Redesigning a minibinder against a PTS EIIA type-2 domain

The binder covers a helical face of a PTS EIIA type-2 domain-containing protein from Fusobacteriota, along with neighbouring strands and loops. This surface mixes hydrophobic side chains with histidines, lysines and arginines. All structures and binding effects described here are computed, not measured in a laboratory.

Target sequence: MVNSIKITDYITEDLIDLNLKSKNRDEILVELSKLLEKSDNIIGEESDIHKALVDREKLGSTGIGKGVAIPHAKTESAKSLAVAFGVSRKGVDFNSLDEEDVHLFFVFASPNKDSHIYLKVLARISRLIREEDFREALFNCKTAKEVIECIKEKEE

Starting binder: MEEEWEKLAKEIFEDEESEEFYKPAKKVVKAFKEYKKFLKENGVDVDDKKLEKILEIFLEILIIRIIVRQ

The 70-residue binder meets the target with its first and third helices. Each variant is built from the incumbent, the best design so far, and compared with it. Mutations are always in the binder, and the residues they contact belong to the target.

1. Q: In helix 3, I57 has no steady contact, while V68 rests on target I64 and S126. Is predicted binding worse or better with I57Y+V68A? A: Better, and both mutations enter the incumbent. Y57 lies against target L59 and hydrogen-bonds to its backbone, while A68 keeps both of the valine's partners. Tyrosine's reach and hydroxyl may supply an extra anchor, though the two effects are not separated.

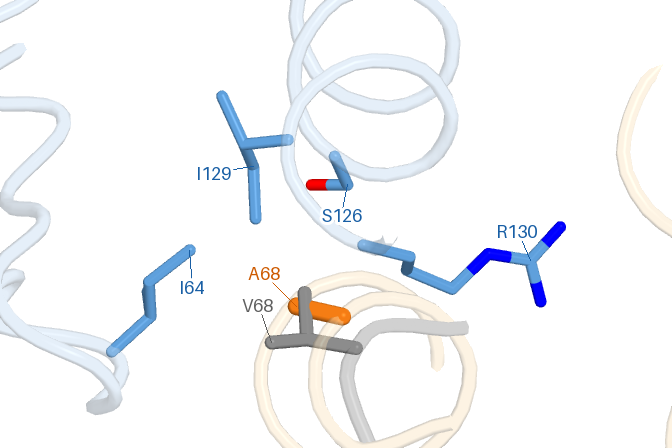
V68A near target I64 and S126, with the old side chain gray, the new one orange and target residues blue. The close-ups each come from a single predicted structure, whose polar contacts are dashed; the discussion ignores those that don't recur across predictions.

2. Q: E11 pairs with target K120, binder L59 touches L119, and Q70 contacts K66 and R130. E60 forms a salt bridge with R56, hydrogen-bonds to H72 and Y118, and touches L122. Is E11R+L59F+E60V+Q70L expected to increase affinity? A: No; a large decrease is expected, and the complex cannot be modelled reliably. Removing two acids that face basic residues is a plausible cause, but any of the mutations could contribute.

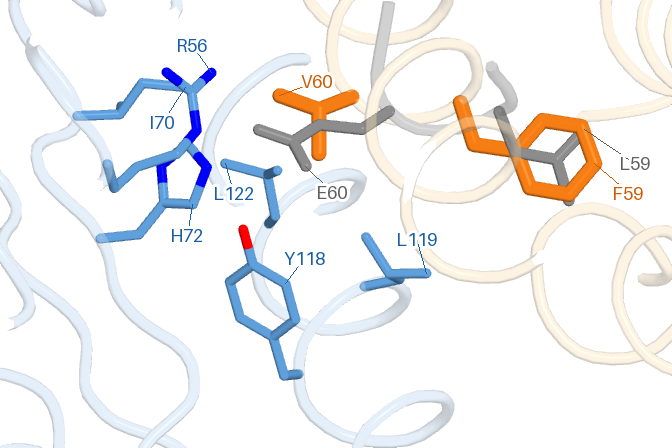
E60V and L59F with target R56, H72, Y118 and L119.

3. Q: E56 pairs with target K74, hydrogen-bonds to S115, and leans on Y118 and L119. Binder I64 touches target I64 and L122. Is binding predicted to be lost with E56M+I64T? A: Yes, it declines. M56 stays against the same neighbours without the polar bonds, and T64 keeps its partners. Threonine, smaller and more polar, may cover that hydrophobic spot less well, although methionine could share the blame.

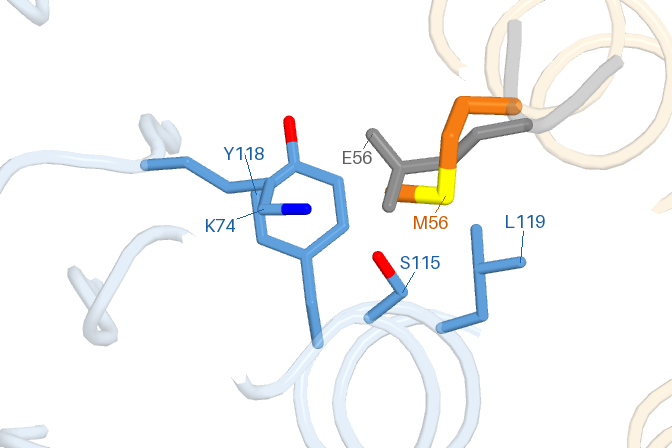
E56M with target K74, S115, Y118 and L119.

4. Q: E56 and E60, a helical turn apart, form salt bridges with target K74 and R56 respectively. What is the expected binding outcome of E56M+E60N? A: Probably greatly diminished binding, with no dependable bound structure. E56M still allowed one in variant 3, so suspicion falls on asparagine, which is shorter than glutamate and has no charge to offer target R56.

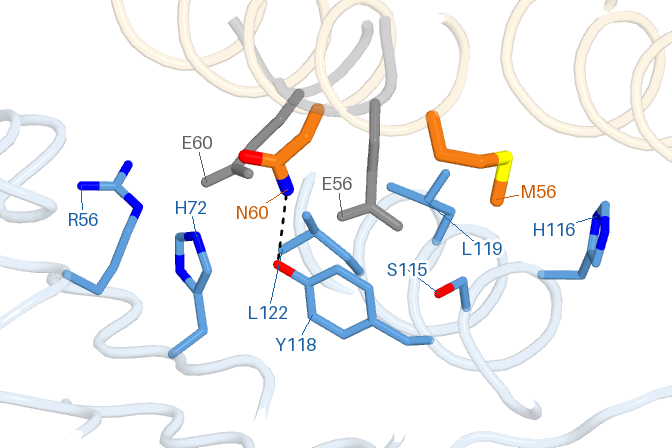
E60N and E56M with target R56, H72, S115 and Y118.

5. Q: E2 has no regular partner, while E56 pairs with target K74. Is modelled binding worse or better with E2A+E56R? A: Much worse. A2 stays clear of the target. The new arginine hydrogen-bonds to S110 and S115 but brings a positive charge close to K74, and that repulsion likely outweighs the bonds.

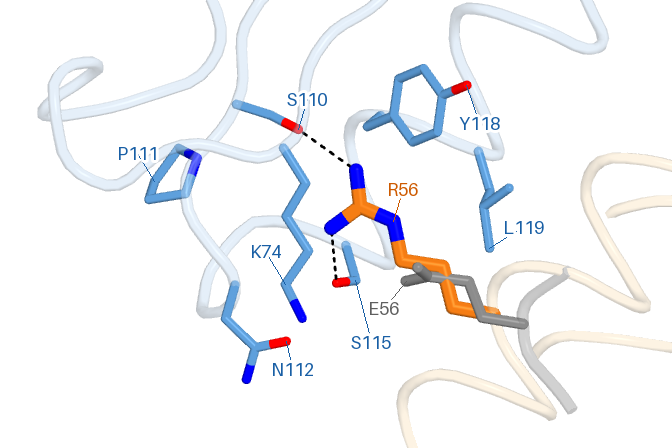
E56R with target K74, S110, S115 and Y118.

6. Q: Binder I64 sits against target I64 and L122, and R65 against L97. Is I64Q+R65N expected to increase affinity? A: No; a decrease is expected. Q64 loses L122, and N65 only grazes L97. Both changes give up nonpolar contact, and the result echoes variant 3 in suggesting that binder position 64 prefers a hydrophobic residue.

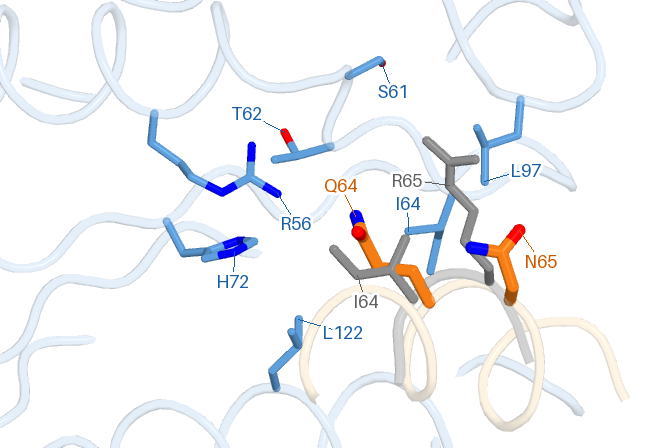
I64Q and R65N with target I64, L97 and L122.

7. Q: In helix 1, E2 has no steady partner, W5 touches target S115, L8 lies on H116, L119 and K120, and E11 pairs with K120. Is binding predicted to be lost with E2S+W5S+L8M+E11V? A: Yes, it falls sharply, leaving the binder's placement uncertain. Losing a large aromatic and an acid while reshaping position 8 may undo this helix's hold, but no single cause can be picked out.

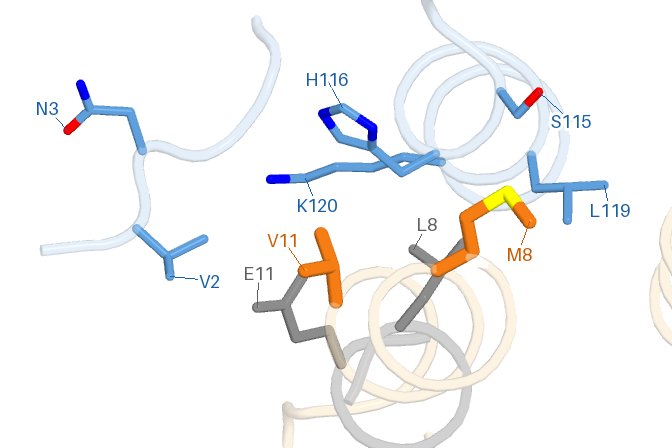
L8M and E11V with target H116, L119 and K120.

8. Q: D15 only brushes target M1 and R127. Its neighbour E16 has no steady contact, nor do K23 and E34 in helix 2. What is the expected binding outcome of D15E+E16L+K23R+E34A? A: Probably improved binding, and all four are carried forward. E15 forms salt bridges with R124 and R127 and touches A123. L16 also meets A123 and makes a backbone hydrogen bond to R130. R23 and A34 stay off the target, and a few contacts fade, including binder R65 with L97. The longer acid and the new hydrophobic contact are the likeliest contributors, though neither is tested alone.

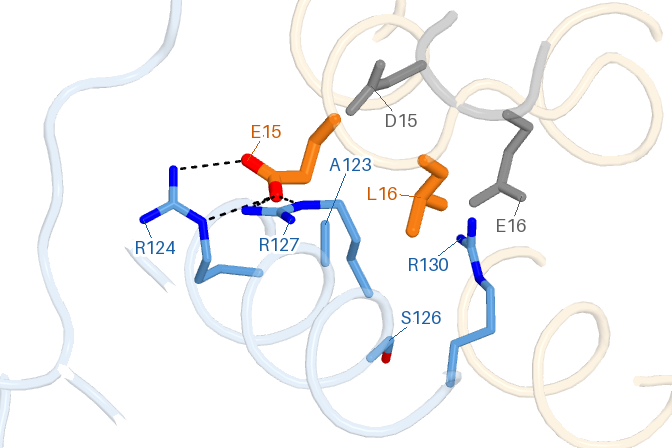
D15E and E16L with target A123, R124, R127 and R130, the old binder being laid onto the new pose.

9. Q: I12 rests on target L119, and E60 engages R56, H72, Y118 and L122. Is predicted binding worse or better with I12L+E60S? A: Worse. L12 keeps L119 and adds K120, but S60 hardly reaches its neighbours. Serine seems too short to replace glutamate's salt bridge and hydrogen bonding.

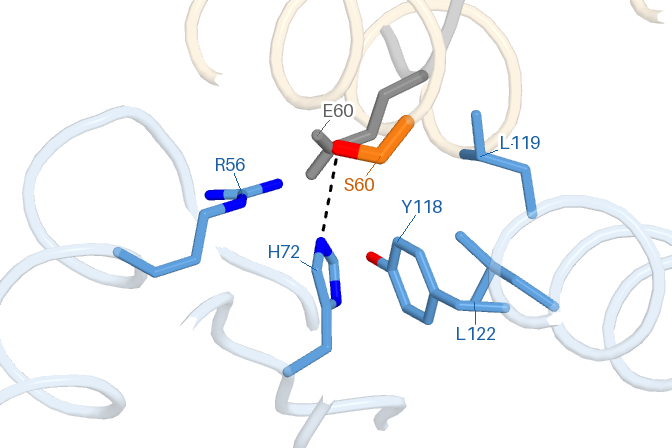
E60S with target R56, H72, Y118 and L122.

10. Q: E11 pairs with target K120, E15 with R124 and R127, and E56 with K74, while Q70 makes a backbone hydrogen bond to K66. Is E11K+E15I+E56S+Q70E expected to increase affinity? A: No; a steep decrease is expected, and no trustworthy pose emerges. Three acids leave a basic surface, one replaced by lysine, so poorer charge matching is a reasonable guess.

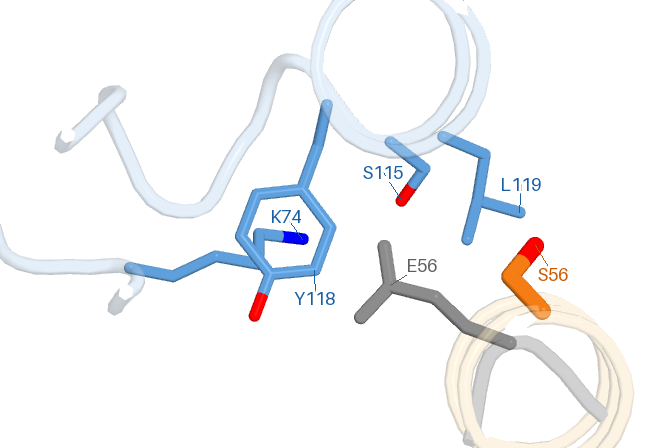
E56S with target K74, S115, Y118 and L119, the variant being laid onto the earlier design's pose.

11. Q: K30 in helix 2 has no regular partner, and binder I64 touches target L122. Is binding predicted to be lost with K30R+I64L? A: No, it's about preserved, and the incumbent stays. R30 remains off the target and L64 keeps L122, as fits an exchange between hydrophobic residues of equal size.

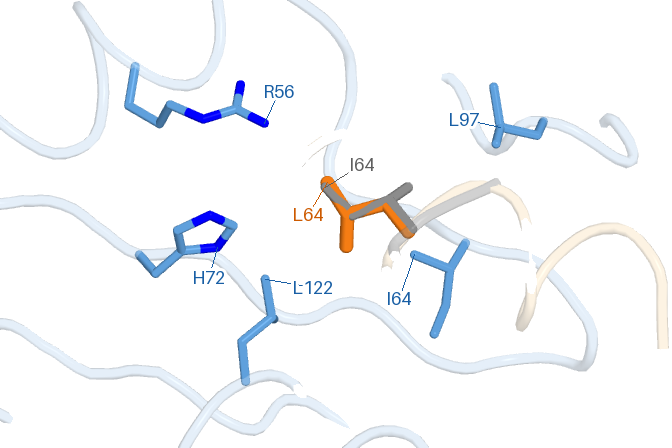
I64L with target I64, H72 and L122.

12. Q: E4 skims target H116, and L8 lies on H116 and K120. What is the expected binding outcome of E4D+L8E? A: Probably diminished binding. D4 has no steady contact, and E8 hydrogen-bonds to H116 but leaves K120. Elsewhere, E15 loses its salt bridge with R127. Even among basic residues, position 8 may be better served by nonpolar packing than by another acid.

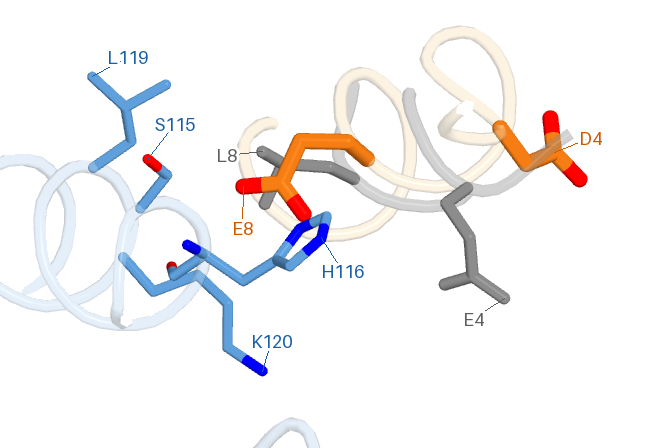
L8E and E4D with target H116, L119 and K120.

13. Q: L16 contacts target A123 and R130, while I63 fits against L122 and A123. Is modelled binding worse or better with L16W+I63F? A: Far worse, with no convincing bound arrangement. Both mutations bring aromatic bulk toward A123, where the helices may lie too close for one or both rings.

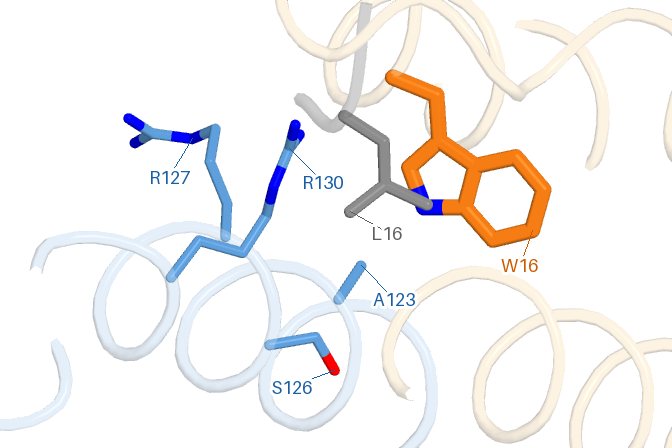
L16W with target A123, S126, R127 and R130.

14. Q: I12 touches target L119, and E56 bonds to K74 and S115 while leaning on Y118 and L119. Is I12L+E56Y expected to increase affinity? A: No; little change is expected, so neither is kept. L12 adds K120, and Y56 lies on S115, H116 and L119. The K74 salt bridge appears dispensable, and the tolerance of I12L here points to E60S as the problem in variant 9.

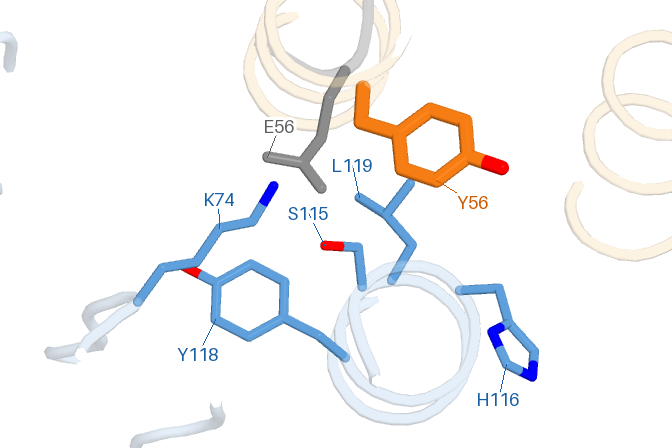
E56Y with target K74, S115, H116 and L119.

15. Q: Binder I64 touches target L122, and I67 touches S126. Is binding predicted to be lost with I64L+I67A? A: No, it's gained, and this becomes the incumbent. L64 now reaches H72 as well as L122, and A67 keeps S126. Since I64L made little difference in variant 11, alanine or the pairing probably matters. A smaller side chain may let helix 3 settle more comfortably.

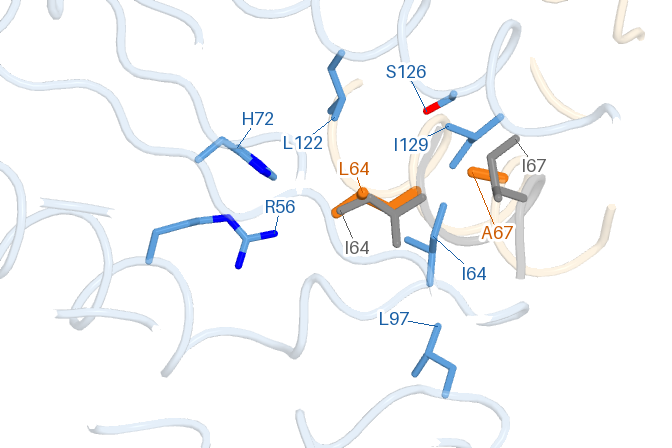
I64L and I67A with target H72, L122 and S126.

16. Q: K49 has no steady partner, whereas E60 bonds to target R56, H72 and Y118. What is the expected binding outcome of K49N+E60S? A: Probably diminished binding. N49 stays off the target, and S60 merely brushes H72, L119 and L122. As in variant 9, losing glutamate's polar network is the likely cost.

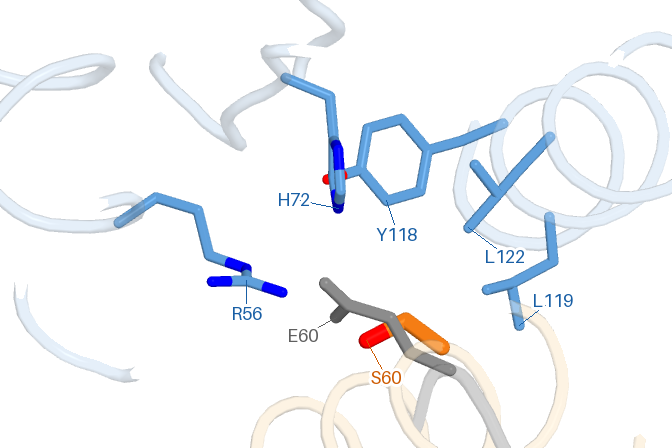
E60S with target R56, H72, Y118 and L122.

17. Q: I12 rests on target L119, and I63 on L119, L122 and A123. Is predicted binding worse or better with I12Q+I63F? A: Much worse, and the complex has no reliable model. I63F also featured in variant 13, which suggests crowding, though placing polar glutamine against L119 could hurt too.

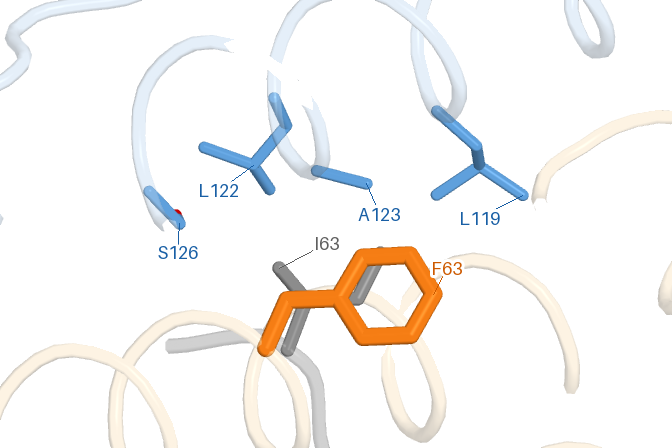
I63F with target L119, L122 and A123.

18. Q: K49 makes no regular contact, while E56 engages target K74, S115, Y118 and L119. Is K49N+E56V expected to increase affinity? A: No; essentially no change is expected, and the incumbent stands. N49 finds no partner, and V56 keeps only Y118 and L119. Nonpolar contact apparently can suffice here, which makes I64T the stronger suspect in variant 3.

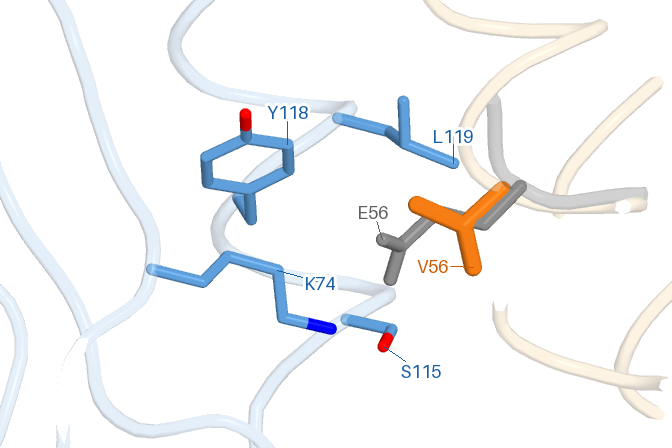
E56V with target K74, S115, Y118 and L119.

19. Q: Neither K49 nor E52 in helix 3 touches the target steadily. Is binding predicted to be lost with K49N+E52K? A: No, it's roughly preserved, and the mutations are not adopted. Neither new residue gains a partner, which may explain the tolerance. Helix 1 contacts shift, and E11 loses its K120 salt bridge without an evident penalty.

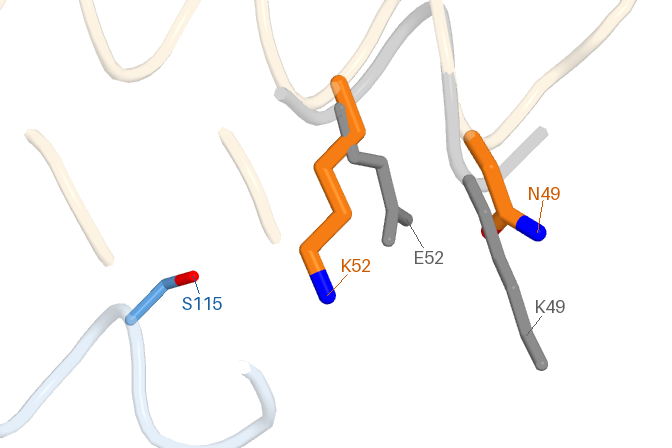
E52K and K49N with target S115.

The best design overall is variant 15, which carries D15E+E16L+K23R+E34A+I57Y+I64L+I67A+V68A. It is predicted to bind far better than the starting design, through a confidently modelled interface.

Final binder: MEEEWEKLAKEIFEELESEEFYRPAKKVVKAFKAYKKFLKENGVDVDDKKLEKILEYFLEILILRIAARQ

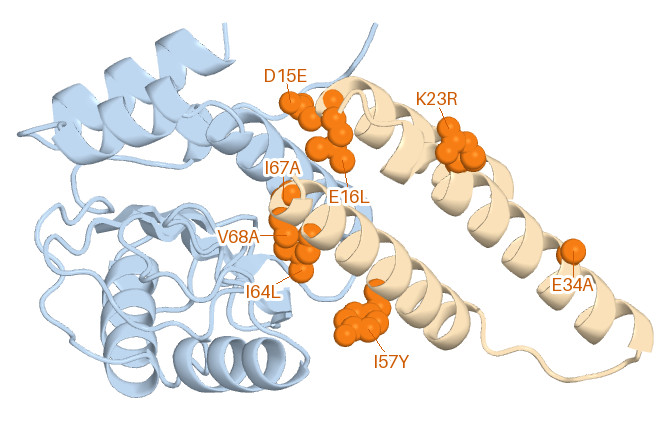
The whole final complex, with the target pale blue, the binder pale orange and side chains that differ from the start shown as orange spheres.

For this target, the predictions favor a close-fitting hydrophobic centre bordered by well-placed acids. Binder I12, L16, L59, I63 and L64 cover target L119, L122 and A123, while W5 and L8 extend the contact to S115, H116 and K120. Medium aliphatic residues suit the centre, and alanines at binder positions 67 and 68 suit the area around target S126 and I64. Y57 arrives with a predicted gain, though its contact is not steady in the final model.

Among the acids, binder E60 has the strongest support: it engages target R56, H72 and Y118, and every variant replacing it is predicted to bind worse. E15 is long enough to reach R124 and R127. E11 is worth keeping opposite K120, although it is only ever replaced alongside other mutations and its salt bridge can lapse. Binder position 56 is more permissive, accepting glutamate, tyrosine or valine.

The predictions argue against a positive charge facing target K74, polar residues at binder position 64, an acid at position 8, and aromatic bulk near target A123, especially at binder position 63. Each of these lessons is an inference from mutations made in combination.